# Interface mutations in a minibinder against a Bacillus GyrI-like protein

The target was a GyrI-like domain-containing protein from Bacillus.

Target sequence: MDIKKIEKCGFTGVGFTQTVTFKEARAKKLHGIIRRLRNRYGEISGIREDRGMWAISNHQGGEGFTFYILMETDGRADTLPEGMISFQVPPQTYAHTWHPRHELPEATYQKAYQWVRDQGYEVNTEAFTHMEFYPMNQDLNEPEFDIYIPVTSEKTH

Starting binder sequence: MSEDKKKIIKKLEEEVNSGKVKTKREVAKLFLKLANELGDKSLAAEVFVRIEILLEDIENAKELIEFIKKIN

A model of the two together, with the target as the first chain:
Amino acid sequence: MDIKKIEKCGFTGVGFTQTVTFKEARAKKLHGIIRRLRNRYGEISGIREDRGMWAISNHQGGEGFTFYILMETDGRADTLPEGMISFQVPPQTYAHTWHPRHELPEATYQKAYQWVRDQGYEVNTEAFTHMEFYPMNQDLNEPEFDIYIPVTSEKTH
Amino acid sequence: MSEDKKKIIKKLEEEVNSGKVKTKREVAKLFLKLANELGDKSLAAEVFVRIEILLEDIENAKELIEFIKKIN
């Protein structure tokens, strides 16, 4: 598994959001909004990257998490398609790796967080907990995707 | 296992053994609360992500504690 530190520019995401509690059938609910964006992204103006979707998770308060599924856009549209939201992804530093098909995503995350610790970086959750890039044609039942864990740019912090 | 994680695990085990904490969801909530109180953002983020992926497959509070012990 190849894990590296990268710096990424920010962008404007357009798509859907869902708050998920611990009581809910997580996979079924998230698959639903992922499919919804897959079916409706053609309505979005200014798409910069159409090979996949950005998935963002933010774990606050301990009751569950907020999930965003987004197309990367130029941020210039005056209006959004009905039911869609806009989310600003800030410029950040990440630990980046690929989650391969047929493995548990949990195992990939274990290795990625261990790498962050081994390199001396700190996790940075100021904007969100983590970000993933889902290929547009991925099989939701056997997912494969890029993982981006926000980290500090300096090792001593 | 980090010192912060050791402290949290000890408290989780005490609360489950005493009957004050009964469900896996209560364990997850208490873990996050304790990690935030210690200011250990990395521990909170990693454990929460891994729990979120597997929570439906974990049967009970004690099993979740054992899973948390294996992280790191």

All structures and effects on binding were computed rather than measured.

## 1. V49P

For the V49P mutant, predicted binding deteriorated sharply. In helix 3 of the starting binder, which served as the first template, V49 lay against target Y109 and H130. The mutant could not be placed reliably, plausibly because proline distorted this helix.

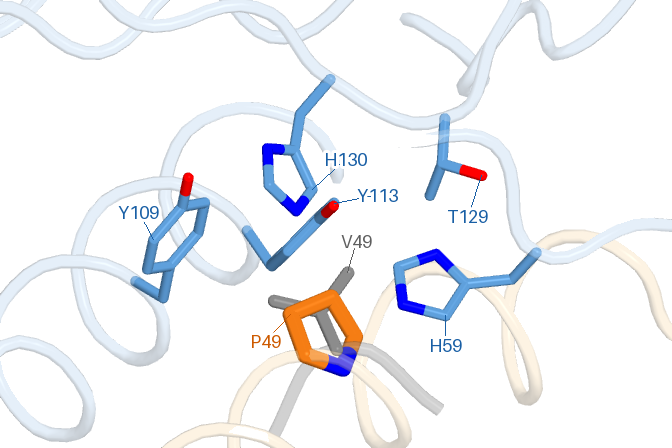
V49P beside target Y109, Y113 and H130, with the old side chain gray, the new one orange and target residues blue. Each close-up shows one of several predicted models, with close polar atoms joined by dashes; a bond that most other predictions lack is treated as absent in the text.

## 2. K41A/I53N

In silico, K41A/I53N greatly lowered affinity. In binder helix 3, K41 had only grazed target T125, whereas I53 had rested on target P105, E106 and Y109. No dependable complex emerged. A polar amide replacing the well-packed isoleucine was the likelier cause, although neither mutation was tested alone.

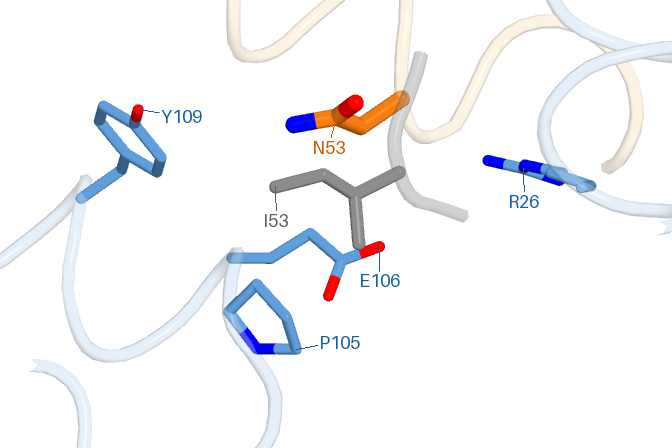
I53N with target P105, E106 and Y109.

## 3. E46F/K70R

E46F/K70R was predicted to destabilize binding strongly. Binder E46 in helix 3 had contacted target Y113 and formed a salt bridge with target R117, while K70 in helix 4 had no stable partner. The mutant's binding mode was uncertain, so contacts could not explain the loss.

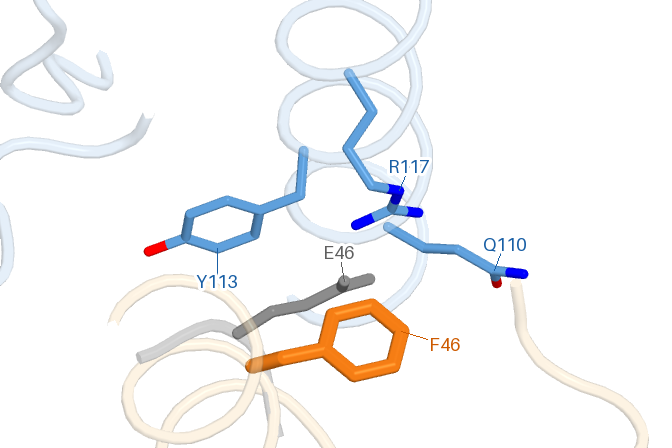
E46F with target Q110, Y113 and R117.

## 4. I53L

Modelling of I53L indicated essentially unaltered binding. Leucine met the same target residues as isoleucine (P105, E106 and Y109), suggesting that this patch accepted either aliphatic shape. The template kept I53.

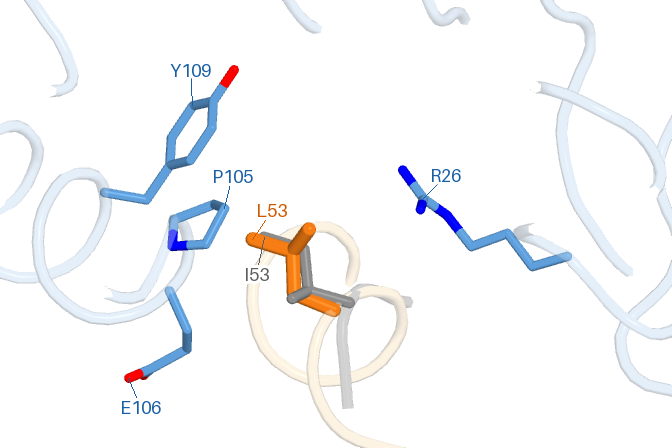
I53L with target P105, E106 and Y109.

## 5. K29V/A45S

Relative to the template, K29V/A45S greatly improved predicted binding. In binder helix 2, the K29 salt bridge to target E63 gave way to valine packing against target F22 and E63. In helix 3, A45 had only skimmed the surface, whereas serine hydrogen-bonded to target Y113. Either the nonpolar contact or the small hydroxyl group may have helped. This mutant became the template.

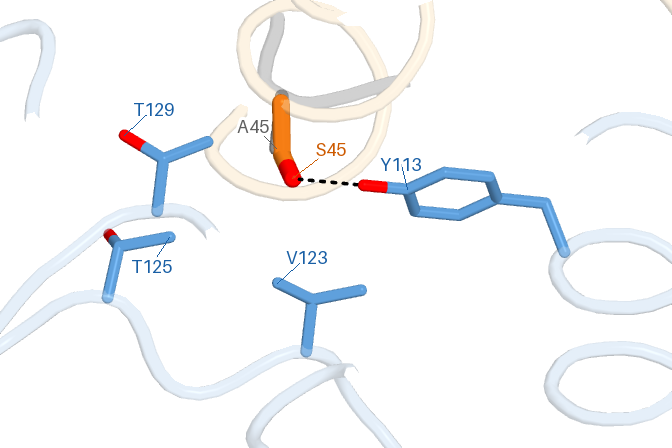
A45S with target Y113, V123, T125 and T129.

## 6. I53L/N72Y

When I53L/N72Y was introduced, the prediction was severe impairment. Binder L53 again met target P105, E106 and Y109. The binder's terminal N72 had brushed target Q114 and R117, but tyrosine found no lasting partner, and binder V29 lost target E63. The earlier neutrality of I53L, albeit in another template, pointed to N72Y.

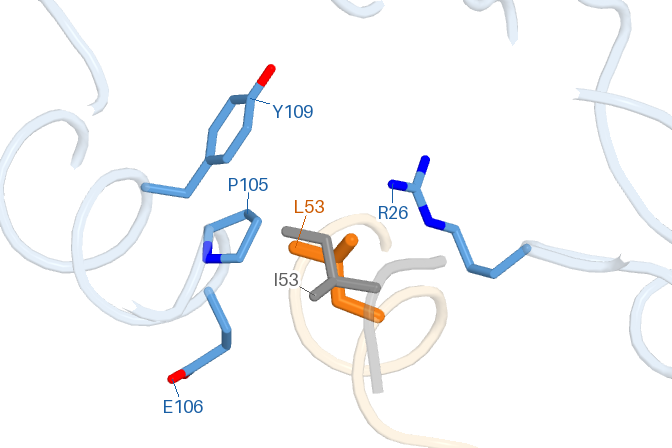
I53L with target R26, P105, E106 and Y109.

## 7. K41V/R50G

For K41V/R50G, computed binding deteriorated greatly. Binder K41 had lain at the fringe of target V123 and T125, whereas binder R50 had contacted target Q110 and paired with the charge of target E106. No reliable complex was obtained. Glycine removed that side chain and may also have loosened helix 3.

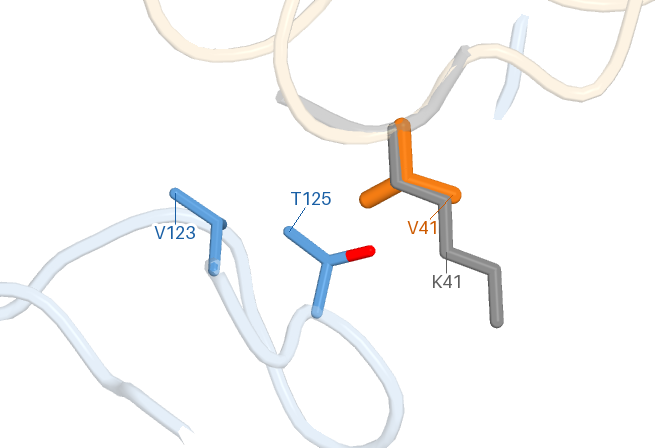
K41V, laid onto the earlier design's pose, with target V123 and T125.

## 8. V29E/F48N

In silico, V29E/F48N reduced affinity substantially. F48 in binder helix 3 had nestled among target F22, S57, H59, F65 and T129, of which asparagine retained only H59. Binder E29 kept target F22 but lost E63, perhaps through charge repulsion. New hydrogen bonds from binder R50 and E52 to target Q110 and H59, respectively, apparently did not compensate.

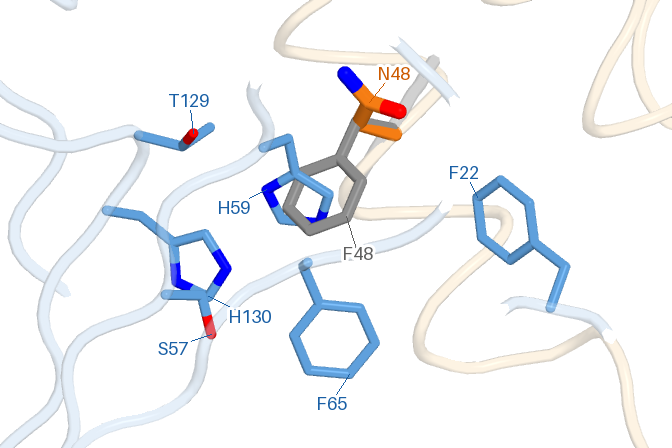
F48N with target F22, S57, H59, F65 and T129.

## 9. R50T/E52Y

R50T/E52Y was predicted to destabilize binding. In binder helix 3, the short T50 scarcely reached target E106, forfeiting the salt bridge and the contact with target Q110. Binder Y52 kept target F65 but exchanged hydrogen bonds to S57 and H130 for packing against A25 and L30. The added bulk seemingly did not offset the losses.

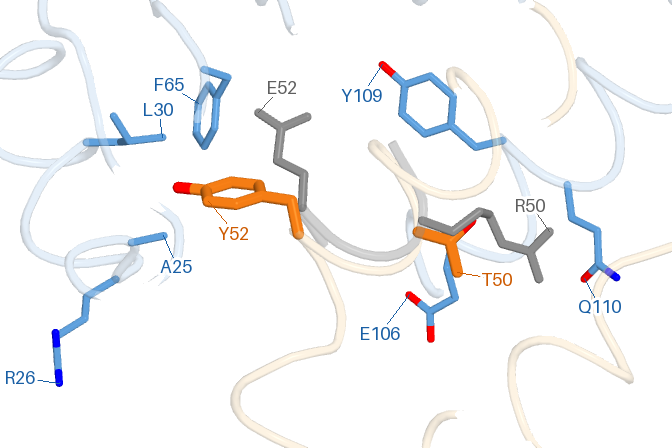
R50T/E52Y with target A25, L30, F65, E106 and Q110.

## 10. F48N/I51Y

Modelling of F48N/I51Y indicated heavily impaired binding. Binder N48 again retained only target H59, now with a backbone hydrogen bond. Nearby Y51 leaned on target F22, which I51 had merely grazed, but binder V29 and L32 lost target F22 and H59, respectively. An aromatic ring one helical turn away appeared unable to replace binder F48.

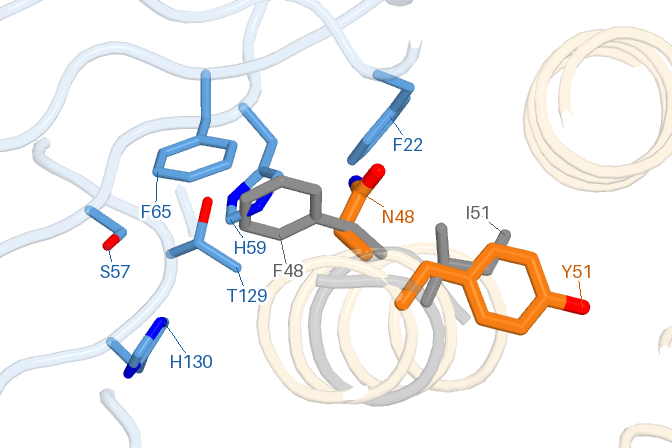
F48N/I51Y with target F22, H59 and F65.

## 11. E52V

Compared with the template, E52V improved predicted binding. Valine gave up the glutamate's hydrogen bonds to target S57 and H130, kept F65 and gained F22. A compact nonpolar group may have suited these rings better than a carboxylate, which is costly to bury. Elsewhere, binder N36 gained a hydrogen bond to target H59, binder S45 lost its bond to target Y113, and binder R25 approached target R26. E52V was carried forward.

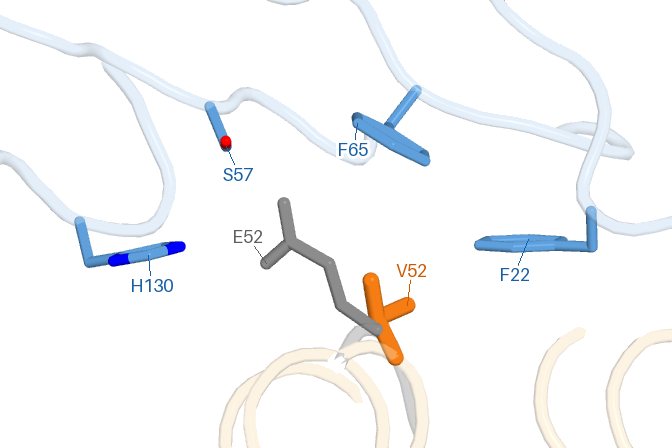
E52V with target F22, S57, F65 and H130.

## 12. R25E

When R25E was introduced, predicted binding improved. R25 in binder helix 2 had hydrogen-bonded to the target backbone at F22 and A25, but sat close to the like charge of target R26. Glutamate lay against target F22 and K23 without forming a salt bridge, so relief of repulsion was a plausible explanation. The bond between binder S45 and target Y113 also returned. R25E joined the template.

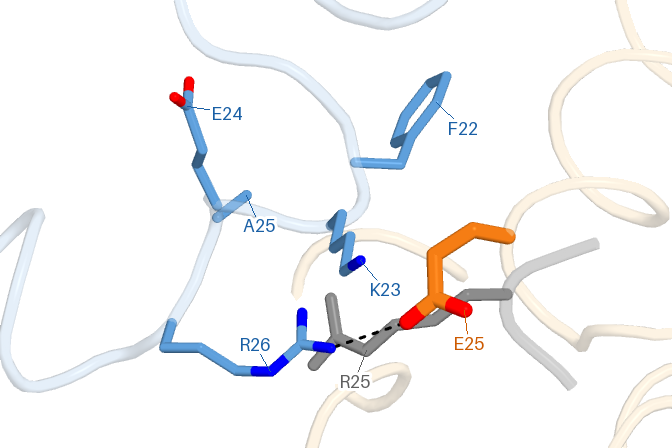
R25E with target F22, K23, A25 and R26.

## 13. V29Y/F48Y

For V29Y/F48Y, modelled binding deteriorated markedly. Binder Y29 touched target G62 and E63 but lacked valine's contact with F22. Binder Y48 preserved most of the phenylalanine's packing and hydrogen-bonded to target S57. Excess bulk at position 29 or a poorly accommodated hydroxyl at 48 could have been responsible.

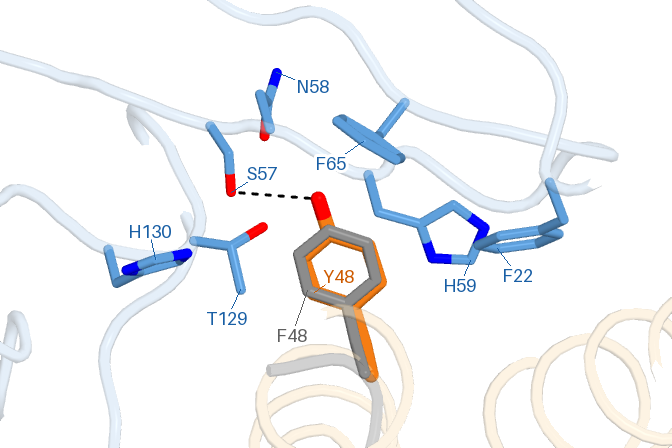
F48Y with target F22, S57, H59, F65 and T129.

## 14. R50L/L54K

In silico, R50L/L54K raised affinity. Binder L50 maintained packing against target E106 and Q110, while K54, one turn along helix 3, kept leucine's contact with E106 and took over the salt bridge. Binder I51 also settled against target F22, although binder F67 lost target E106. Relocating the positive charge may explain why replacing R50 was tolerated here. Both mutations entered the template.

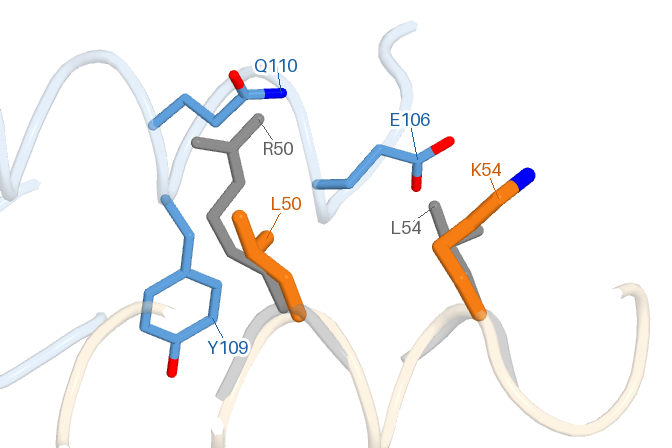
R50L/L54K with target E106, Y109 and Q110.

## 15. S45E/V49L

S45E/V49L was predicted to be strongly destabilizing for binding. Binder E45 hydrogen-bonded to target T125 instead of serine's partner Y113, while binder L49 retained target Y109, Y113 and H130. Binder E25, V29 and L32 all lost target F22, suggesting that the larger side chains on helix 3 had displaced helix 2.

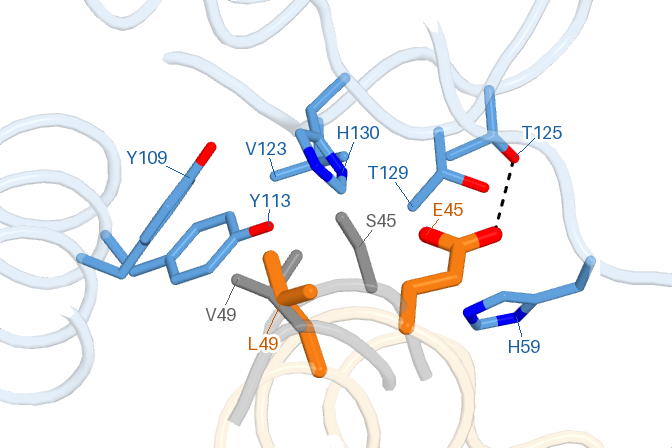
S45E/V49L with target Y109, Y113, T125 and H130.

## 16. E46R

Modelling of E46R indicated little change in binding. Arginine stayed against target Y113 and lay alongside target R117, replacing a salt bridge with neighbouring like charges. Binder N72 gained a backbone hydrogen bond to R117. The salt bridge therefore seemed dispensable or compensated, but the template kept E46.

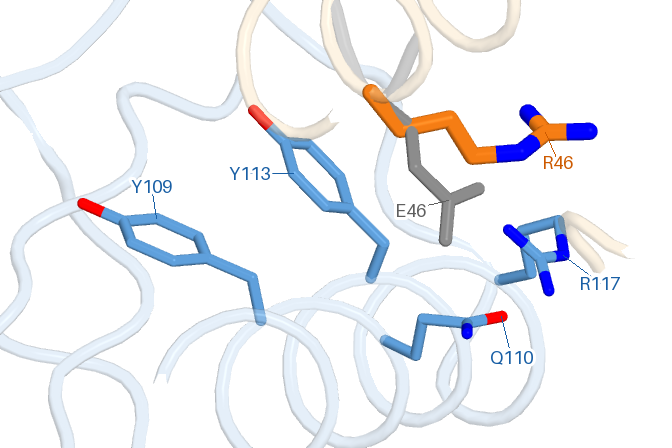
E46R with target Y113 and R117.

## 17. E46K/I53N

Relative to the template, E46K/I53N weakened predicted binding. Binder K46 retained target Y113 but brought a positive charge near target R117. Binder N53 kept target P105 while losing E106 and Y109. Because the similar charge reversal E46R had been neutral, lost packing at position 53 was the more probable cause.

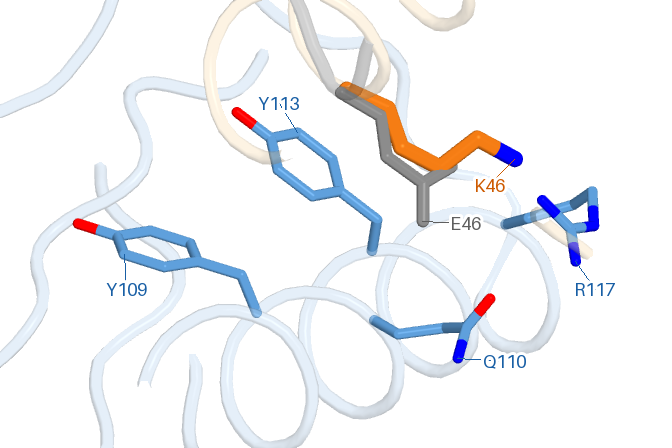
E46K with target Y113 and R117.

## Final design and target preferences

The best design was mutant 14, which carried R25E/K29V/A45S/R50L/E52V/L54K. Its interface was modelled with confidence, and its predicted binding far surpassed that of the starting binder.

Final binder sequence: MSEDKKKIIKKLEEEVNSGKVKTKEEVAVLFLKLANELGDKSLASEVFVLIVIKLEDIENAKELIEFIKKIN

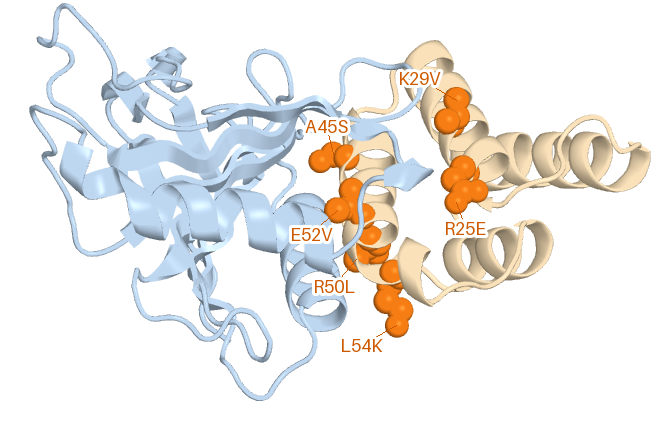
The final complex, with the target pale blue, the binder pale orange and side chains that differ from the start as orange spheres.

The predictions favored a largely nonpolar face on binder helix 3: phenylalanine at 48 among target F22, H59 and F65; valine at 49 against target Y109, Y113 and H130; valine at 52 against target F65; and isoleucine or leucine at 53 against target P105, E106 and Y109. Valine at 29, beside target F22, and serine at 45, bonded to target Y113, were favored as a pair. So were leucine at 50 and lysine at 54, which supplied packing and a countercharge for target E106. At binder position 25, near target K23 and R26, glutamate was preferred to arginine, whereas position 46 accepted either.

The predictions argued against proline at binder position 49. On the less direct evidence of double mutants, they also disfavored asparagine at 48 or 53, glycine or threonine at 50, joint enlargement of 45 and 49, and new aromatic residues at 29, 46 or 72.